The target is the DUF2007 domain-containing protein from a Gammaproteobacteria bacterium, and the binder is a 90-residue minibinder.

Target sequence: MKQIYSAANMLDAQLLKDFLLDRGIEVIIKGELLMGAIGEIPADTTPSVWVMDDNDYDTAKSLVSAFENPDKIISPEKTVWKCLDCDELIEPQFSQCWKCGKPRTQ

Starting binder: NLPNLSEEEKELVRIVRKIFKELGFGDIMEQFNKFIKDEKSQKLVIKLFKKIRDYYRELKKGGTISEEARKSMRRSAQRAVNRVILSLNQ

The predicted pose of the binder on its target:
Amino acid sequence: MKQIYSAANMLDAQLLKDFLLDRGIEVIIKGELLMGAIGEIPADTTPSVWVMDDNDYDTAKSLVSAFENPDKIISPEKTVWKCLDCDELIEPQFSQCWKCGKPRTQ
Amino acid sequence: NLPNLSEEEKELVRIVRKIFKELGFGDIMEQFNKFIKDEKSQKLVIKLFKKIRDYYRELKKGGTISEEARKSMRRSAQRAVNRVILSLNQ
């Protein structure tokens, strides 16, 4: 196992874990029990995320970077589009108009 | 109006909206409001809202949420939005 992320809190750790699992990378969070403990815990009590298979390390580190900086993986051809039903300009990450529900068209 | 959500899921959305209002995360909530209307992201938003609610409840057990904890949670909430963006751009 290799550490790939030092989370600021358990919510961050859980968010990253779910993201990596969805992408087929097995990870564990270390320090889950330590988040509820007070006193004699090691100086670094923040949760950490670890890949189970060392061969996933480089892929996992790249996905952590994408998780933190999503703009780098947005396709260049995906641009603002116009909902034909309500004339709303819709950000490229949406597959439907968030105002009326109409699916994206060309 | 969110007709595809169960009553339990609608209640969760209302709870998280109140949490974000209390914490001053209205700008982040507006982004989530747009994503929850999108069928492709709706289920993921609900999953993330469950984690956000549960984490907030743990913080509140310690009493008043410190400014440091609030700032940390704000960053985490923005990362939850980022995860939805990533899921839609694949």
């Amino acid at each position: 196992m290799k550490q790939i992320y030092s989370a600021a809190n358990m919510l961050d750790a859980q968010l990253l874990k779910d993201f990596l699992l969805d992408r087929g990378i097995e990870v564990i969070i270390k320090g889950e029990l330590l988040m509820g403990a007070i006193g004699e815990i090691p100086a670094d009590t923040t949760p950490s995320v670890w890949v189970m298979d060392d061969n996933d390390y480089d892929t996992a580190k790249s996905l952590v970077s994408a998780f933190e900086n999503p703009d780098k993986i947005i396709s260049p051809e995906k641009t603002v589009w116009k909902c034909l039903d309500c004339d709303e300009l819709i950000e490229p990450q949406f597959s439907q108009c968030w105002k009326c529900g109409k699916p994206r068209t060309q | 109006n969110l007709p595809n959500l169960s009553e339990e899921e609608k209640e969760l959305v209302r709870i998280v909206r109140k949490i974000f209002k209390e914490l001053g995360f209205g700008d982040i909530m507006e982004q989530f409001n747009k994503f929850i209307k999108d069928e492709k992201s709706q289920k993921l938003v609900i999953k993330l809202f469950k984690k956000i609610r549960d984490y907030y409840r743990e913080l509140k057990k310690g009493g008043t949420i410190s400014e440091e904890a609030r700032k940390s949670m704000r960053r985490s909430a923005q990362r939850a939005v980022n995860r939805v963006i990533l899921s839609l751009n694949q």

The structures, contacts and effects on binding described here all come from computation: they are a prediction model's reasonable guesses, and none has been measured.

The p.Glu39Lys mutant's binding to the target is predicted to parallel that of the starting design. Residue 39 lies in the loop after the binder's helix 2, where the backbone of Glu39 hydrogen-bonds to the target's Gln96. With Lys39 that bond is gone from the model and only a slight contact with Gln96 remains. The glutamate side chain has no listed role of its own, which may be why replacing it matters so little. The mutation is not carried forward, and the starting design remains the best design so far.

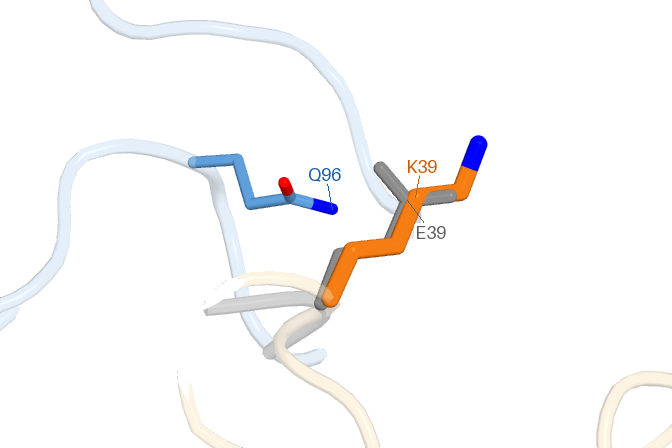
Close-up of p.Glu39Lys, with the old side chain in gray, the new one in orange and the target's Gln96 in blue. Only one of the repeated predictions is pictured each time, with dashes for its possible hydrogen bonds; the text follows the consensus of the predictions, so the two can differ.

If p.Phe49Leu + p.Arg83Tyr is made, binding to the target is likely to be better. Residue 49, in helix 3, has no steady contact with the target before or after. In helix 4, Arg83 lies against the target's Phe19 and forms a salt bridge with its Asp22. Tyr83 keeps the Phe19 contact, hydrogen-bonds to Asp22 and to the backbone of Asp18, and also touches Asp18. An aromatic side chain with a hydroxyl plausibly suits a site that offers both a phenylalanine and acidic residues. The two mutations arrive together, so the gain cannot be divided between them. Both are kept.

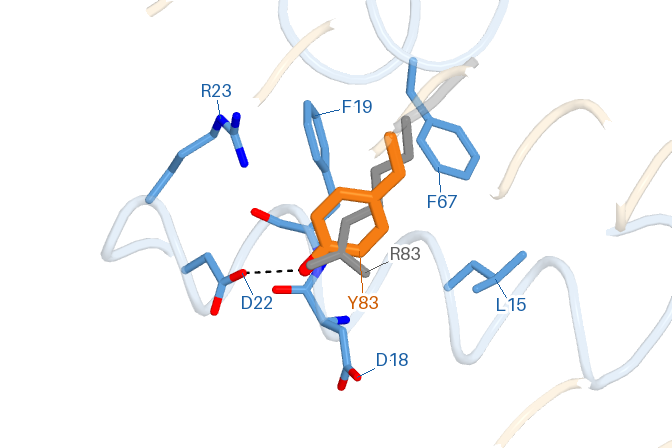
Close-up of p.Arg83Tyr, with the target's Leu15, Asp18, Phe19, Asp22, Arg23 and Phe67.

Against the target, p.Phe35Arg + p.Tyr83Arg + p.Leu88Phe is expected to make for a worse binder. In helix 2, Phe35 rests on the target's Gln93 and Phe94, and Arg35 loses both. Arg83 regains salt bridges with Asp18 and Asp22, but sits near the target's Arg23, a like charge. Phe88, in helix 4, finds no steady partner, where Leu88 had only a light contact with Gln93. The modelled pose also shifts, and binder Lys34 loses its salt bridge with Glu91 and its contacts with Phe94 and Trp98. Swapping an aromatic residue for a charged one beside Phe94 may contribute, though the three mutations cannot be separated. None is kept.

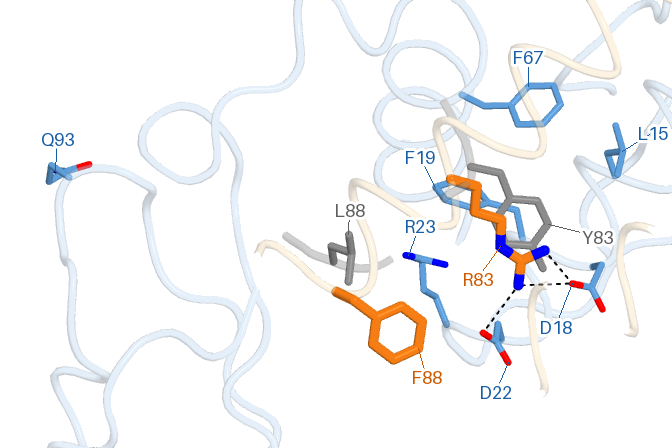
Close-up of p.Tyr83Arg and p.Leu88Phe, with the target's Leu15, Asp18, Phe19, Asp22, Arg23, Phe67 and Gln93.

If the binder takes on p.Lys51Met, its engagement with the target will likely be enhanced. Lys51, in helix 3, forms a salt bridge with the target's Asp18. Met51 gives that up and lies against Gln14 and Leu15 instead. Nearby, binder Tyr83 trades its hydrogen bond to Asp22 for one to Asp18, and binder Ile52 regains contact with Leu11. Here a nonpolar side chain beside Leu15 appears to be worth more than the lost ion pair. Because this mutation is made alone, the predicted gain belongs to it, and it is kept.

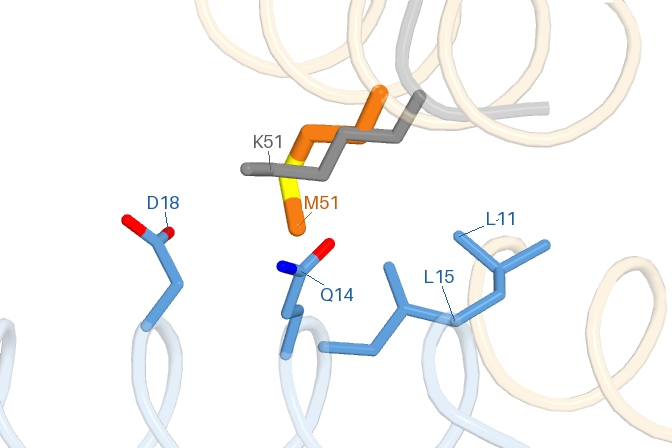
Close-up of p.Lys51Met, with the target's Leu11, Gln14, Leu15 and Asp18.

The p.Lys37Ser + p.Asp38Asn + p.Arg79Leu mutant's binding to the target is predicted to outperform the best design so far. At the end of helix 2, Lys37 and Ser37 both make only slight contacts. In the loop that follows, Asp38 touches the target's Phe94 and hydrogen-bonds to Ser95, while Asn38 leaves both and rests on Trp98. In helix 4, Arg79 has a hydrogen bond to Tyr5 and salt bridges with Asp12 and Glu68. Leu79 loses these but still lies against Asp12, Phe67 and Glu68. The model thus favors a design with fewer polar contacts, perhaps because leucine is a good match for Phe67. The share of each mutation is unknown, and all three are kept.

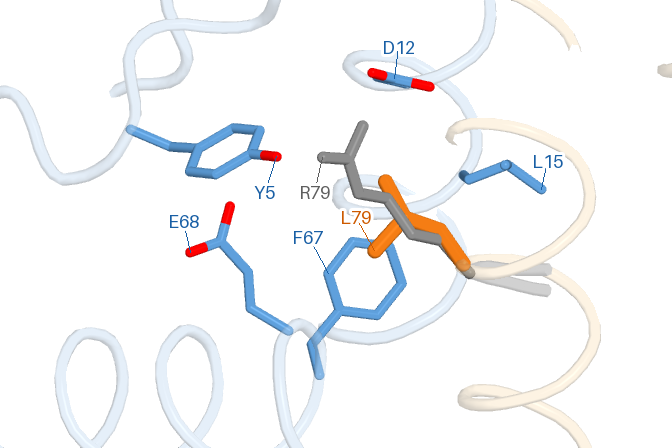
Close-up of p.Arg79Leu, with the target's Tyr5, Asp12, Leu15, Phe67 and Glu68.

If p.Leu79Tyr + p.Ala80Ile + p.Leu86Asp is made, binding to the target is likely to be poorer. All three residues are in helix 4. Tyr79 touches the same target residues as Leu79, and Ile80 stays against Leu15 as Ala80 does. The clearest change is at 86, where Leu86 lies against the target's Phe19, Ala66 and Pro70. Asp86 keeps only Phe19, though it adds a salt bridge with Arg23. A charged side chain is a poor fit for a largely nonpolar patch, which may explain the loss, but the other two mutations could share in it. None is kept.

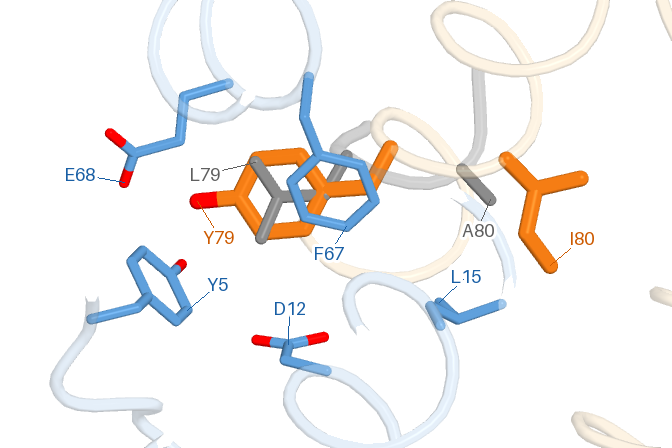
Close-up of p.Leu79Tyr and p.Ala80Ile, with the target's Tyr5, Asp12, Leu15, Phe67 and Glu68.

Against the target, p.Lys40Arg + p.Asn89Ile is expected to make for an unchanged binder. In the loop after helix 2, Arg40 keeps the hydrogen bond that Lys40 makes to the target's Gln96 and touches that residue more fully. Near the end of helix 4, Asn89 contacts Ile74 and Ser95 and hydrogen-bonds to the backbone of Gln93. Ile89 loses that bond and turns to Ile73, Gln93 and Phe94. One set of contacts seems to stand in for the other, polar for nonpolar. Neither mutation is carried forward.

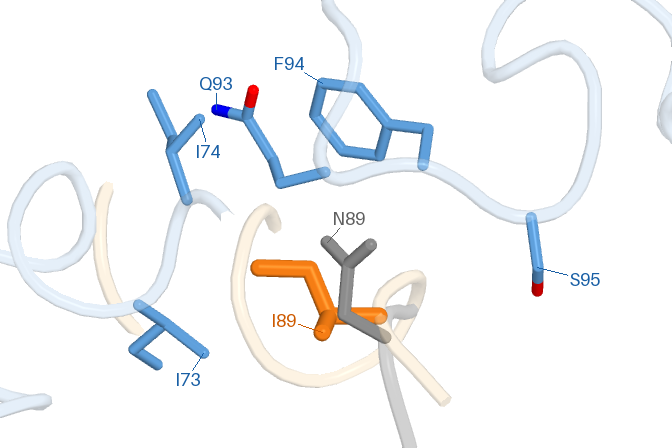
Close-up of p.Asn89Ile, with the target's Ile73, Ile74, Gln93, Phe94 and Ser95.

If the binder takes on p.Glu58Trp, its engagement with the target will likely be preserved. Glu58, in helix 3, lies against the target's Met35. Trp58, much larger, makes only light contact with Met35 and Gly36. The added aromatic surface finds little to cover, which fits the flat result. The best design so far keeps Glu58.

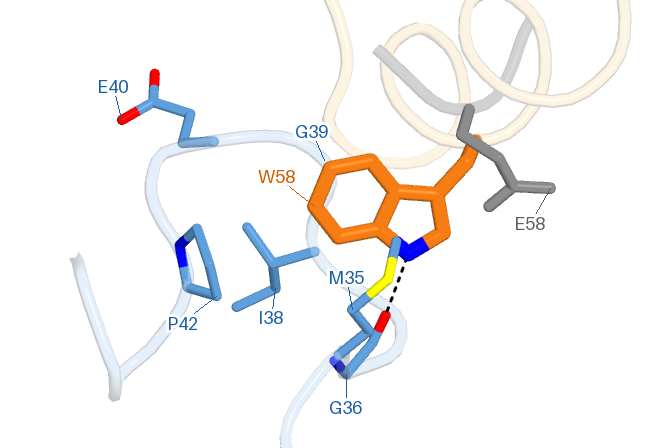
Close-up of p.Glu58Trp, with the target's Met35, Gly36, Ile38, Gly39, Glu40 and Pro42.

The p.Leu48Gln + p.Leu79Glu + p.Leu86Ile mutant's binding to the target is predicted to underperform the best design so far by a wide margin. Before the change, Leu48 in helix 3 has a slight contact with the target's Leu15, Leu79 lies against Asp12, Phe67 and Glu68, and Leu86 covers Phe19, Ala66 and Pro70. Afterwards the model cannot place the binder reliably, so no new contacts can be read. Glu79 would put a negative charge where Leu79 meets two acidic residues, a likely source of trouble, but the three mutations are not separated. None is kept.

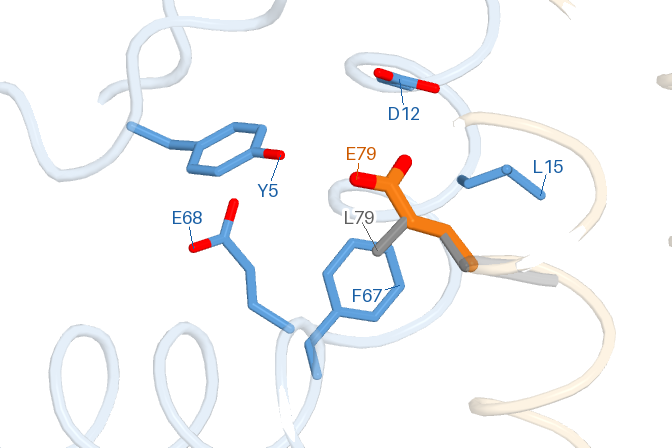
Close-up of p.Leu79Glu, with the mutant laid onto the earlier design's pose and the target's Tyr5, Asp12, Leu15, Phe67 and Glu68 shown.

If p.Glu58Val + p.Arg75Lys is made, binding to the target is likely to be comparable. Val58 touches the target's Met35 only lightly. In helix 4, Arg75 hydrogen-bonds to Tyr5 and forms salt bridges with Asp12 and Glu68, whereas Lys75 keeps just a faint contact with Glu68. Losing so many polar contacts might be expected to cost more, and the contacts do not explain why it does not. Neither mutation is carried forward.

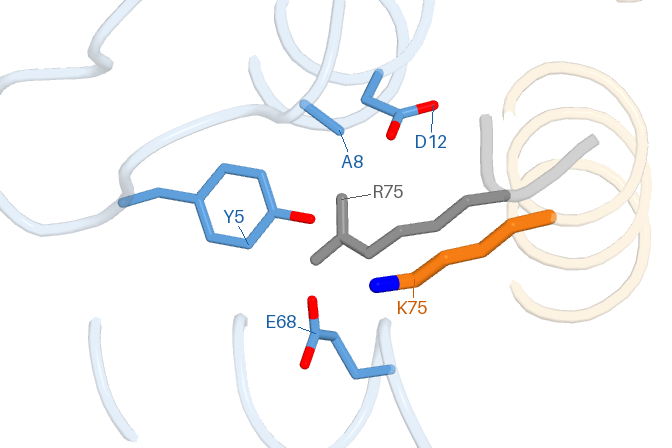
Close-up of p.Arg75Lys, with the target's Tyr5, Ala8, Asp12 and Glu68.

Against the target, p.Lys47Glu + p.Lys61Arg is expected to make for an unchanged binder. Both residues are in helix 3. Lys47 forms a salt bridge with the target's Asp18, and Glu47, now of like charge, has no steady contact. Lys61 has none to begin with, while Arg61 hydrogen-bonds to the backbone of Ala37. The new bond may offset the lost ion pair, or neither may matter much. The best design so far stands.

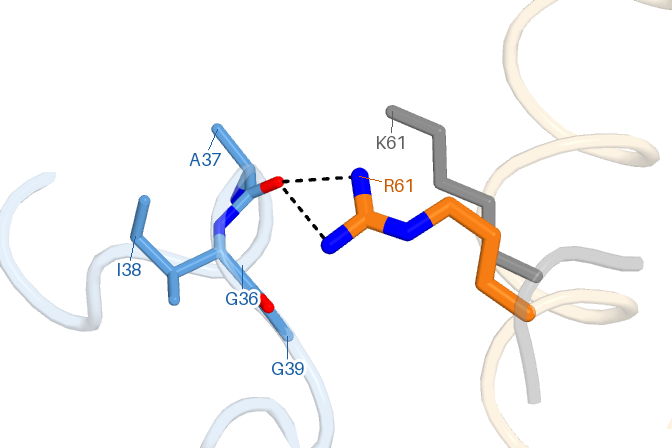
Close-up of p.Lys61Arg, with the target's Gly36, Ala37, Ile38 and Gly39.

If the binder takes on p.Asn82Trp, its engagement with the target will likely be impaired. Asn82, in helix 4, hydrogen-bonds to the backbone of the target's Phe67 and touches Pro70. Trp82 bonds to the backbone of Ala66 instead and reaches Phe67, Pro70, Ile73 and Gln93. Its neighbors pay for this: binder Tyr83 loses its bond to the backbone of Asp18, and binder Leu86 loses Ala66 and Pro70. The indole is probably too bulky here, displacing better-placed side chains. This mutation is made alone, so the predicted loss is its own, and Asn82 stays.

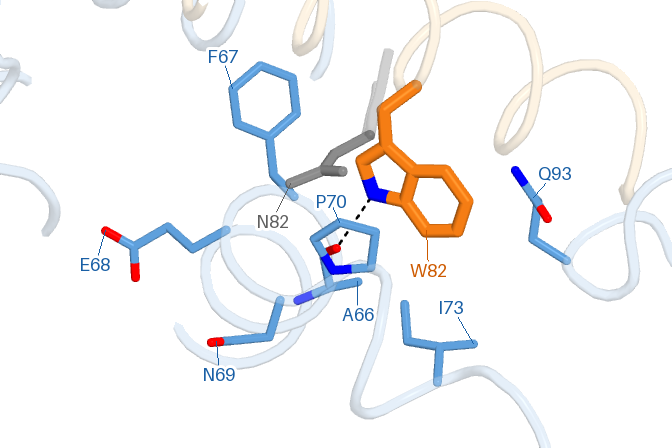
Close-up of p.Asn82Trp, with the target's Ala66, Phe67, Glu68, Asn69, Pro70, Ile73 and Gln93.

The p.Gln31Ala mutant's binding to the target is predicted to parallel that of the best design so far. Gln31, in helix 2, only grazes the target's Gln93, and the shorter Ala31 has no steady contact. With so little to lose, a neutral result is unsurprising. The mutation is not carried forward.

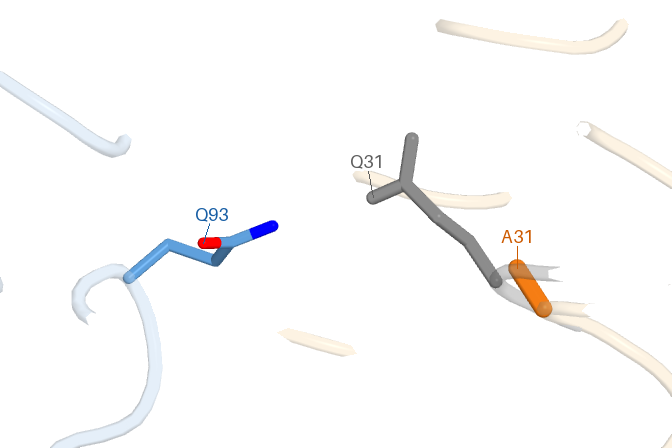
Close-up of p.Gln31Ala, with the target's Gln93.

If p.Phe35Tyr + p.Thr64Ser + p.Leu86Met is made, binding to the target is likely to be poorer. Tyr35 stays against the target's Phe94, as Phe35 does, and residue 64, in a loop, has no steady contact either way. Met86 keeps Phe19 and Ala66 but loses Pro70, while the backbone at 86 gains a hydrogen bond to Arg23. The more flexible methionine may fill this nonpolar patch less well than leucine, though the added hydroxyl at 35 could also count. None of the three is kept.

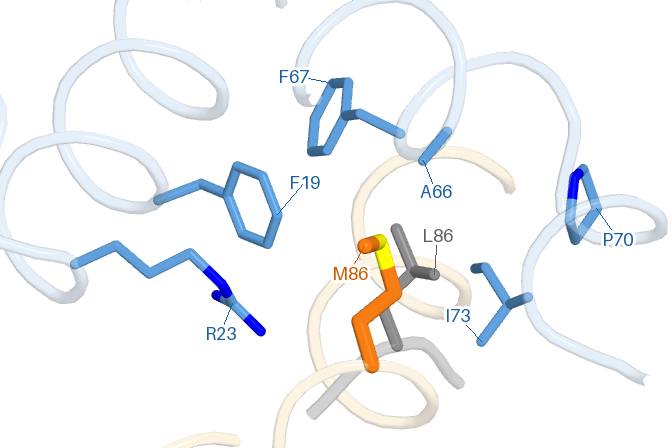
Close-up of p.Leu86Met, with the target's Phe19, Arg23, Ala66, Phe67, Pro70 and Ile73.

Against the target, p.Leu79Val + p.Leu86Met is expected to make for a much worse binder. Val79 still reaches the target's Phe67 but no longer Asp12 or Glu68. Met86 is left with Phe19 alone, losing Ala66 and Pro70, and binder Asn82 loses its bond to the backbone of Phe67. Valine's smaller side chain probably covers less of the surface, but the two mutations are not tested apart. Both leucines stay.

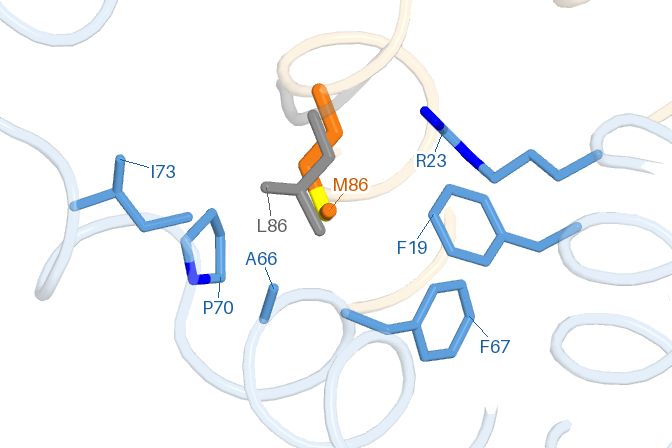
Close-up of p.Leu86Met in the mutant that also carries p.Leu79Val, with the target's Phe19, Arg23, Ala66, Phe67, Pro70 and Ile73.

If the binder takes on p.Leu59Ile + p.Ser72Ala, its engagement with the target will likely be preserved. Residue 59, in helix 3, has no steady contact before or after. Ser72, in helix 4, hydrogen-bonds to the target's Asn9, and Ala72, which has no hydroxyl, keeps only a slight touch. That single bond seems to contribute little. Neither mutation is carried forward.

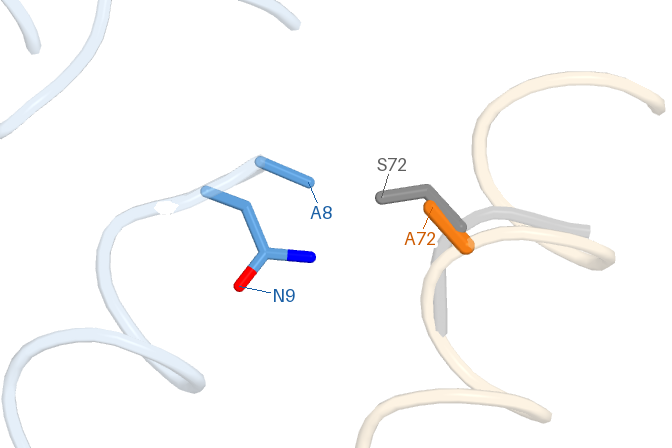
Close-up of p.Ser72Ala, with the target's Ala8 and Asn9.

The overall best is therefore the mutant that introduced Ser37, Asn38 and Leu79 on top of Leu49, Tyr83 and Met51. Its binding is predicted to be far better than the starting design's.

Final binder: NLPNLSEEEKELVRIVRKIFKELGFGDIMEQFNKFISNEKSQKLVIKLLKMIRDYYRELKKGGTISEEARKSMRRSAQLAVNYVILSLNQ

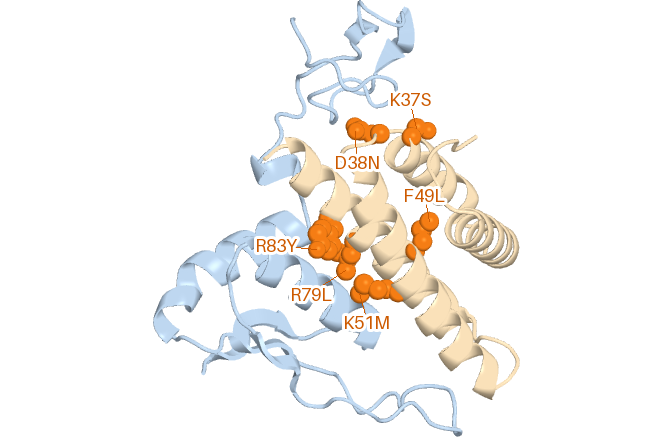
The whole final complex, with the target in pale blue, the binder in pale orange and the side chains that differ from the start as orange spheres.

What the predictions favor is a binder whose helices 3 and 4 set nonpolar side chains against the target's Leu15, Phe19, Ala66, Phe67 and Pro70. Position 51 wants methionine over lysine, the clearest single gain. Position 86 appears to want leucine: aspartate, isoleucine and methionine all appear only in weaker mutants, though never alone. Position 79 also seems to suit leucine, with tyrosine, valine and glutamate each in losing combinations and arginine in the design that leucine's group improved on. Position 83 probably prefers tyrosine, which can meet Phe19 and the nearby acidic residues together, over arginine. Position 82 needs something compact and polar such as asparagine, since tryptophan there disturbs its neighbors. At 35, phenylalanine against Phe94 is the safer choice, although its replacements were never tried alone.

Polar contacts deserve less trust than their number suggests. Changes that remove them at 39, 47, 72 and 75 leave predicted binding about level, some of them alongside other mutations, and positions 31 and 58 are similarly tolerant. The things to avoid are charge in the nonpolar patch around 86, negative charge at 79 beside Asp12 and Glu68, and bulk at 82.